The starting design is a 69-residue minibinder that rests its first and third helices against a mostly helical, largely hydrophobic surface of its target, a bacterial regulatory protein of the ArsR family from Pseudomonadota.

Target sequence: MKLANIIDFQKALGDETRIRILMVIYQHQLCLCHLAHIFKLANSTLSKHLDILRRNGFIHKRKQGRFHYFYFNSAYQQQLNWLFDILADDEIIQSDQKLVKQLIAQELEHLPEIHAKENIL

Starting binder sequence: DVDPLMQVILRYGLIAVAIPNKKEREKVVKEGEEAIRKTAKEKGESPAAEEKALRQLRDAARRIARQFQ

The predicted pose of the binder on its target:
Amino acid sequence: MKLANIIDFQKALGDETRIRILMVIYQHQLCLCHLAHIFKLANSTLSKHLDILRRNGFIHKRKQGRFHYFYFNSAYQQQLNWLFDILADDEIIQSDQKLVKQLIAQELEHLPEIHAKENIL
Amino acid sequence: DVDPLMQVILRYGLIAVAIPNKKEREKVVKEGEEAIRKTAKEKGESPAAEEKALRQLRDAARRIARQFQ
């Protein structure tokens, strides 16, 4: 586990888009295609954001079936719970969460693996 | 765009979370409170919005401090 420091936290989380991505991944394990749909970003742009979060240890990637999913590094839970709490009522964050829930409901019919992982959590 | 006062809270909270030393961390939180007051004046935010932002930063600071105990 890389120790947190001011520069790493500021570079990784000092971006509105990356905070929104982290808030979504904090509660849900999602693949690149899901995230691209939610944020309306090109895959290359989204991959750059995800690489920054991964290199700094805030998220991990795992393989399930043919897809790679991104998930939150629970080692940062205590360090970031203040962030998650103050953003919970933000209108942009709530809108993102609504889209994620709609996407998960749709994927329940086609990709039950996503729903099963959410249930374990 | 993101609320200007929320941007200040996030900036200073992300600095403070990386500082184990209590004295230095408390200095960062005090600078964040000053930045909230300055931003509220510059952006014409209401006194209620300023007070809410100050409360949010102070609550964040308390949660951050607990991780170093």

All structures and binding outcomes described here come from computation, and none has been measured.

From helix 1, the binder's M6 lies against target I86 and L87, its L14 against target F9, L13 and W82, and its V17 against target F9 and Q79. Binder I15, A18 and I19 gather around target I6, while binder V2, in a loop, meets target E16. From helix 3, binder A60, R63 and I64 surround target W82. R63 also forms a salt bridge with target D85, and binder Q67 leans on target Q79.

What does L10Y, in helix 1, do to the starting design?

This candidate is predicted to bind far more weakly. The leucine only grazes target I19, W82 and L83, and with tyrosine the binder cannot be placed reliably. A rigid aromatic ring may be too bulky for this space. The starting design remains the running best.

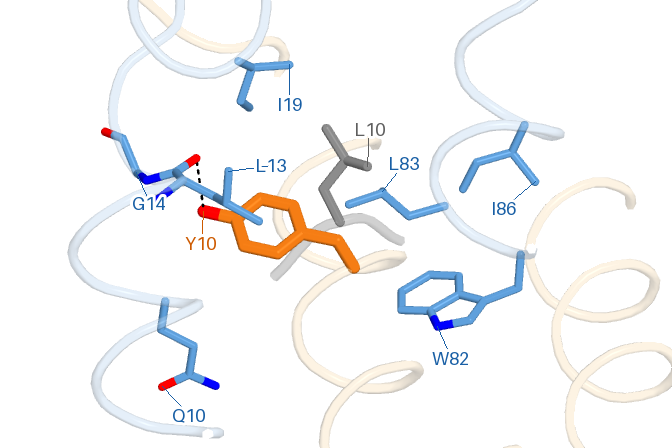
L10Y is shown with the old side chain in gray, the new one in orange and target residues, including I19, W82 and L83, in blue. Dashes in these pictures mark polar contacts in a single prediction; the discussion ignores those that don't recur across predictions.

How does G13E+R63E, which puts a glutamate in both helix 1 and helix 3, fare?

It is strongly disfavored by the calculation and is dropped. Binder G13 sits just within reach of target W82, and binder R63 pairs with target D85. The candidate has no dependable bound structure. Crowding of W82 and repulsion from D85 are both plausible, but the two edits cannot be judged separately.

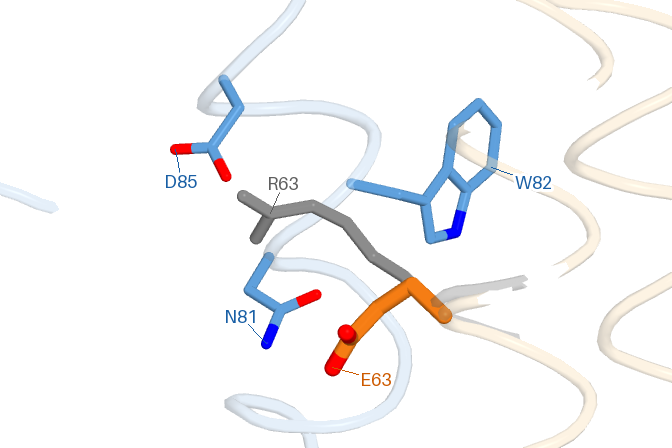
R63E is laid onto the earlier design's pose, beside target N81, W82 and D85.

What follows from D1S+I9L, at the binder's N-terminus and in helix 1?

The pair is expected to enhance affinity and becomes the running best. S1 makes only glancing contact, as the aspartate does. Binder L9 settles against target I86, which the isoleucine merely brushes, and binder Q56 also comes to rest on I86. Leucine's shape may suit this hydrophobic spot better, though neither edit is tested alone.

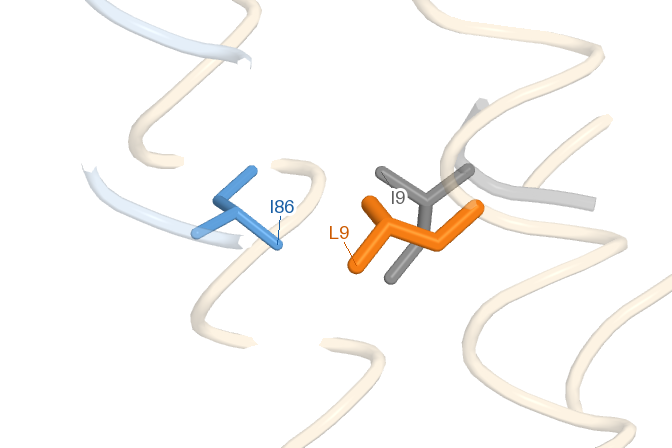
I9L is shown with target I86.

Does V17M, late in helix 1, change the prediction?

Yes, it is computed to be favorable and is carried forward. Methionine keeps valine's contacts with target F9 and Q79 and extends to L80 and W82, suggesting that a longer, flexible side chain fills more of this patch. Elsewhere, binder Q67 gains a hydrogen bond to the backbone of target Q78, while binder L9 eases away from target I86.

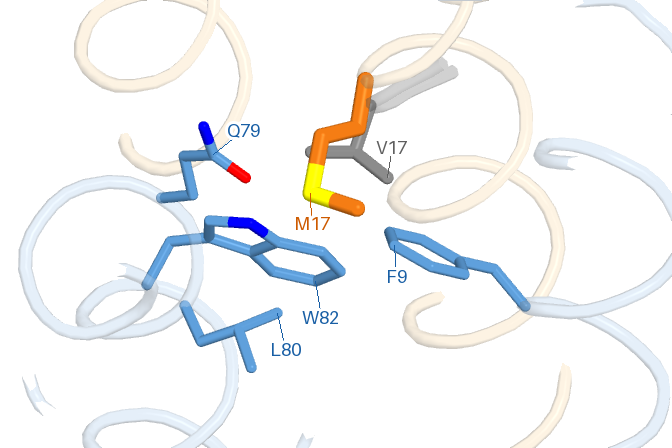
V17M is shown among target F9, Q79, L80 and W82.

What is the effect of L9R in helix 1?

It is expected to reduce affinity sharply, so leucine stays. In the running best, L9 lightly touches target W82 and I86, whereas arginine yields no trustworthy binding arrangement. A long, charged side chain is probably a poor neighbor for those nonpolar groups.

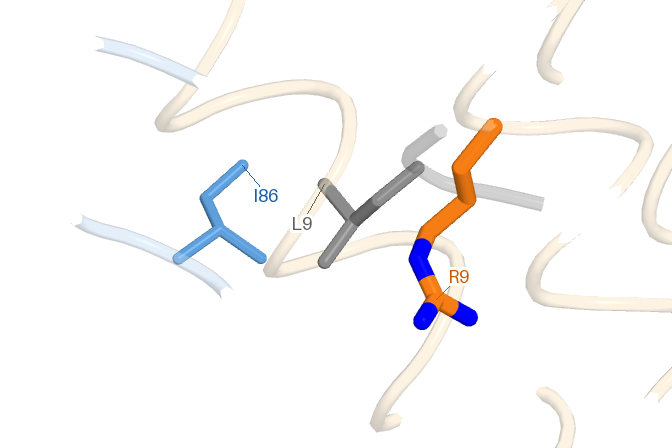
L9R is shown next to target I86.

How does G13Y+Q56H, spanning helices 1 and 3, compare with the running best?

The candidate is predicted to bind much more weakly and is set aside. Before the edits, binder G13 lies near target W82 and binder Q56 rests on target I86; afterward, the binder's position is uncertain. Both candidates that replace G13 fare badly, hinting that there is little room beside W82, but each carries a second edit.

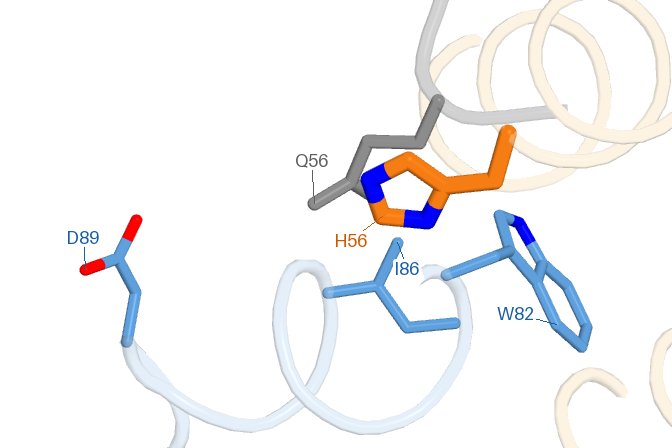
Q56H is shown with target W82, I86 and D89.

What happens with M6D+Q56I, in the same two helices?

This combination is computed to be highly unfavorable and is not kept. Binder M6 lies against target I86, L87 and D90, with binder Q56 also on I86, and no reliable complex emerges once they are replaced. Aspartate would remove hydrophobic cover and bring a negative charge near D90. That is a reasonable explanation, although Q56I may contribute.

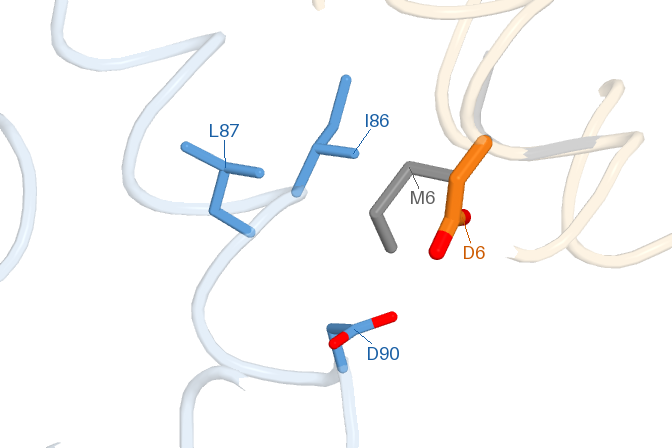
M6D is overlaid on the earlier design's pose, with target I86, L87 and D90.

How does the calculation treat A60W, in helix 3?

It strongly disfavors the edit, and alanine is retained. The small methyl group sits directly against target W82, and the tryptophan candidate finds no convincing placement. Most likely the helix approaches the target too closely here to admit another large ring.

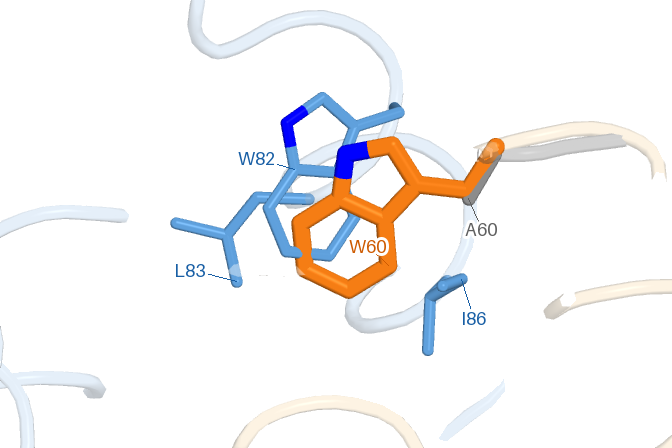
A60W is laid onto the earlier design's pose, near target W82, L83 and I86.

What does L10K, back in helix 1, do?

Predicted affinity is about the same, so the running best keeps leucine. Lysine preserves the leucine's contact with target L83 and adds a hydrogen bond to the backbone of target L13. Its slender, flexible chain may stand in for leucine where tyrosine's ring cannot, with the hydrogen bond perhaps offsetting the cost of bringing a charge into the interface.

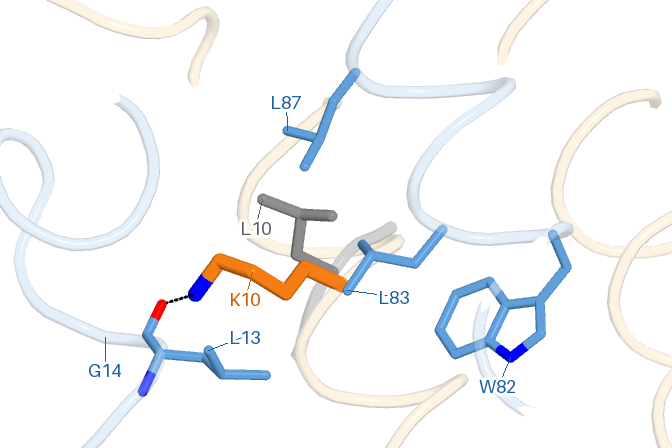
L10K is shown with target L13, G14, W82, L83 and L87.

What comes of D59R, a charge reversal in helix 3?

The candidate is predicted to bind more tightly and becomes the running best. The aspartate has no lasting contact with the target, whereas arginine forms salt bridges with target D85 and D89. A long, positive side chain appears to complement this acidic patch. Helix 1 and the loop before it also adjust: binder V2 trades a hydrogen bond to target E16 for contact with G14 and D15, and binder R11 meets target Q10. Meanwhile, binder M6 and L14 lose their hold on target I86 and L13, respectively.

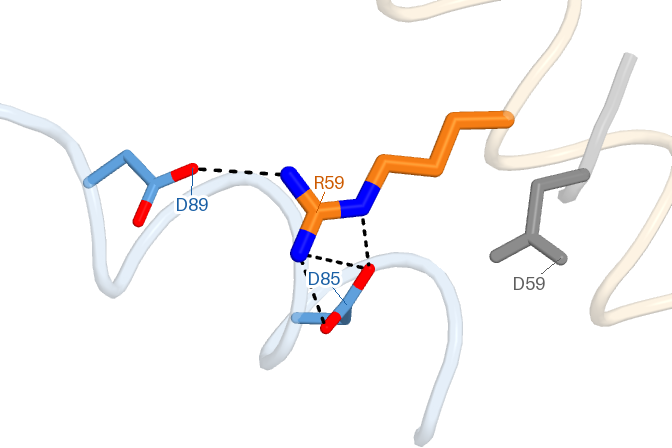
D59R is shown with target D85 and D89.

Where does L9I+Q67A, with one edit in helix 1 and one late in helix 3, stand?

It is expected to reduce affinity and is not adopted. Isoleucine only skims target I86, where leucine sits firmly. Alanine still touches target Q78 but gives up the glutamine's hydrogen bonds to the backbone of target Q78 and Q79. Either loss could matter.

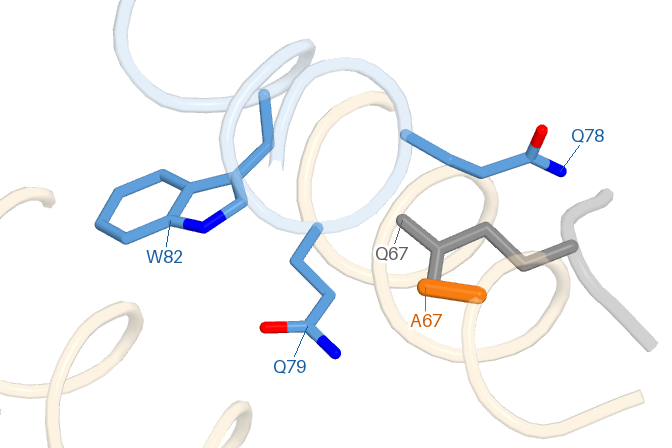
Q67A is shown beside target Q78, Q79 and W82.

What about Q56Y+Q67S, both in helix 3?

The calculation disfavors this pair, leaving the running best unchanged. Tyrosine keeps the contact with target I86 and reaches D89 as well, but serine makes no persistent contact in place of those of Q67. Serine is probably too short to reach the target's backbone, although the tyrosine's own effect is unknown.

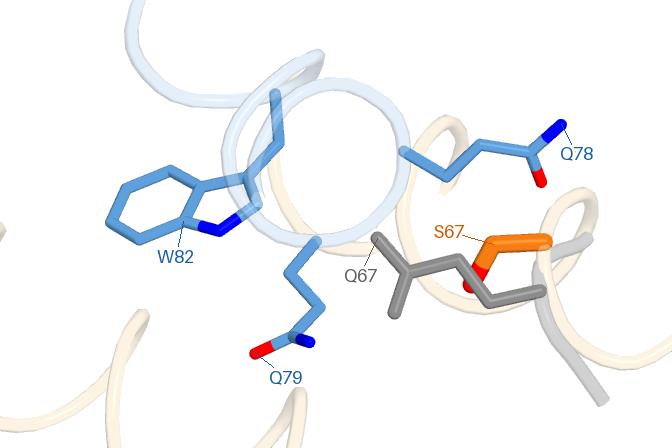
Q67S is shown with target Q78, Q79 and W82.

How does Q56V+Q67T, at the same positions, turn out?

Much weaker binding is predicted, and the candidate is discarded. Valine still lies on target I86, while threonine scarcely reaches target Q78 and makes neither backbone hydrogen bond. Both new residues branch close to the main chain, which tends to suit helices poorly. That may add to the penalty, whose size the contacts alone do not explain.

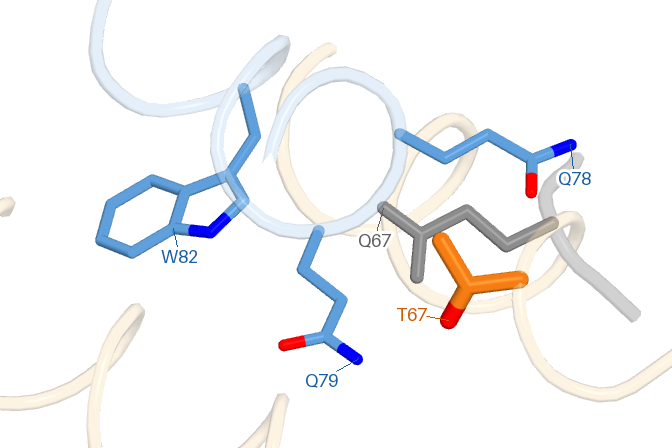
Q67T is shown near target Q78, Q79 and W82.

What results from R11Q+R63N, which replaces an arginine in each contacting helix?

Computed affinity hardly moves, and both arginines stay. Binder Q11 makes a backbone hydrogen bond to target Q10, the residue that R11 leans on. Binder N63 remains against target W82 and exchanges the salt bridge to D85 for a hydrogen bond. Neither positive charge seems essential when such contacts survive.

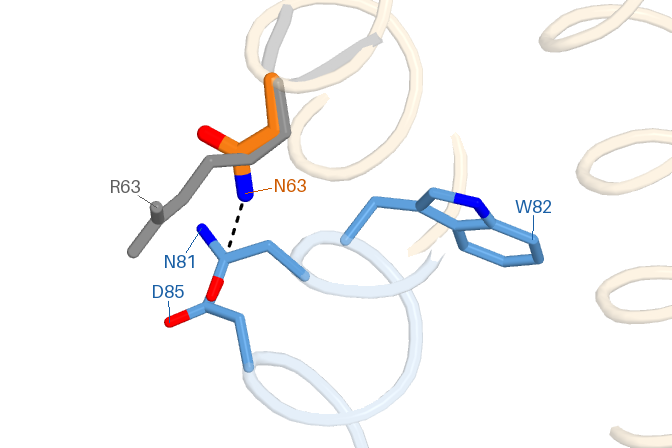
R63N is shown with target N81, W82 and D85.

Does Q7M+R63K, in helices 1 and 3, shift the balance?

No, it is predicted to bind about as well as the running best, which stays in place. Methionine lies against target G14, which the glutamine only grazes. Lysine keeps contact with target W82 and D85 but lacks the salt bridge. The edits may each be nearly neutral, or their effects may cancel.

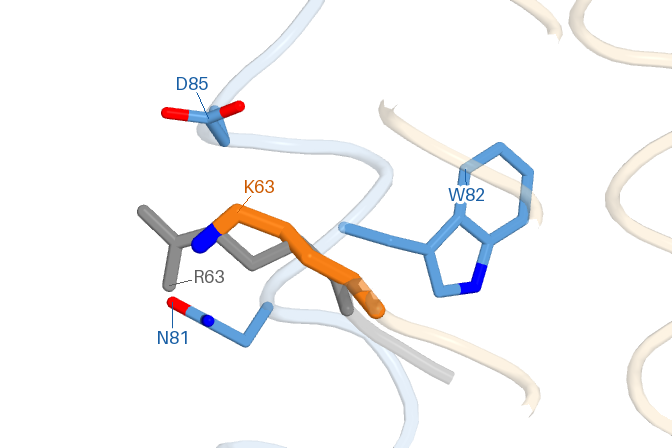
R63K is shown beside target N81, W82 and D85.

What does Q67H do by itself in helix 3?

It is computed to be unfavorable, so glutamine is kept. Histidine makes only faint contact with target Q78 and loses the hydrogen bonds to the Q78 and Q79 backbone. Binder M17 also slips from target M1 and L80. This lone edit is the clearest sign that glutamine's reach and amide group matter, in line with the alanine, serine and threonine candidates.

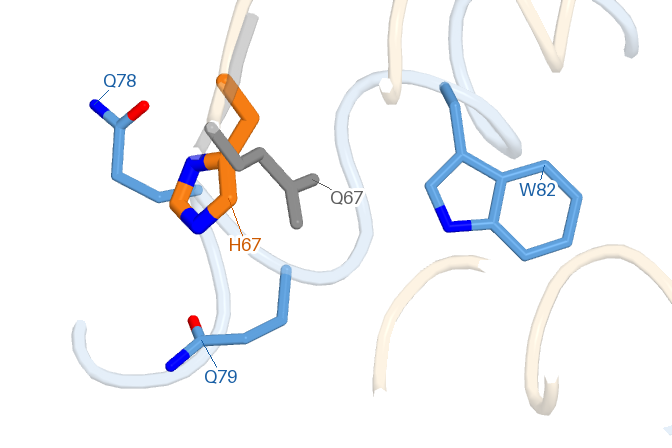
Q67H is shown with target Q78, Q79 and W82.

How does M17V+A18E, at the end of helix 1, fare?

It is favored by the calculation and becomes the running best. The restored valine touches target Q79 and W82, where methionine touches M1, L80 and W82. Binder E18 leaves the alanine's contact with target I6 to lie against target M1 and hydrogen-bond to its backbone, while binder I15 takes up I6. The gain comes even though binder R63 loses its salt bridge and binder Q67 its hydrogen bond to target Q79. Since V17M is favorable earlier, glutamate is the likelier contributor, but no candidate isolates it.

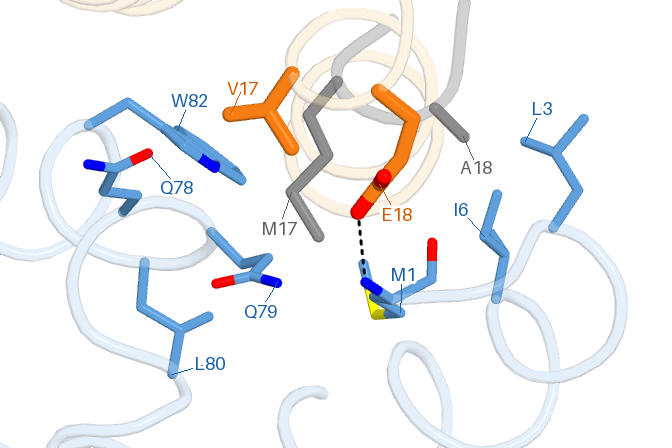
M17V+A18E is shown with target residues including M1, I6, Q79, L80 and W82.

That candidate is the best overall. It differs from the start by D1S+I9L+A18E+D59R and is predicted to bind far more tightly, with a confidently modelled interface.

Final binder sequence: SVDPLMQVLLRYGLIAVEIPNKKEREKVVKEGEEAIRKTAKEKGESPAAEEKALRQLRRAARRIARQFQ

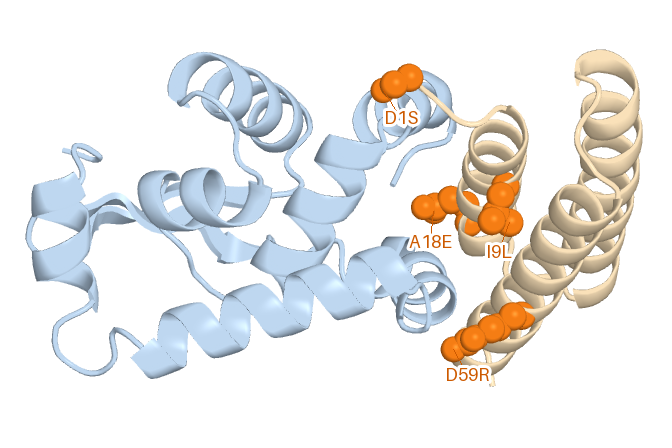
The whole final complex is shown with the target in pale blue, the binder in pale orange and the side chains that differ from the start as orange spheres.

Against this target, the predictions favor a close-fitting hydrophobic center. Binder L14, V17, A60, R63 and I64 enclose target W82, while binder L9 covers target I86, binder L10 covers target L13 and L83, and binder I15 covers target I6. Leucine appears preferable to isoleucine at binder position 9, position 10 accepts leucine or lysine, and position 17 takes valine or methionine, depending on its neighbors.

Around that center, they favor polar side chains long enough to reach a partner: arginine at binder position 59 for target D85 and D89, glutamine at 67 for the backbone around target Q78, and probably glutamate at 18 for target M1. Binder position 63 seems more forgiving, tolerating asparagine or lysine in the pairs tried.

The predictions argue against large rings at binder positions 10 and 60, arginine at 9, and replacing Q67. Less certainly, because those edits come in pairs, they also argue against enlarging G13 or placing an acidic residue at binder position 6 or 63, close to the target's own aspartates.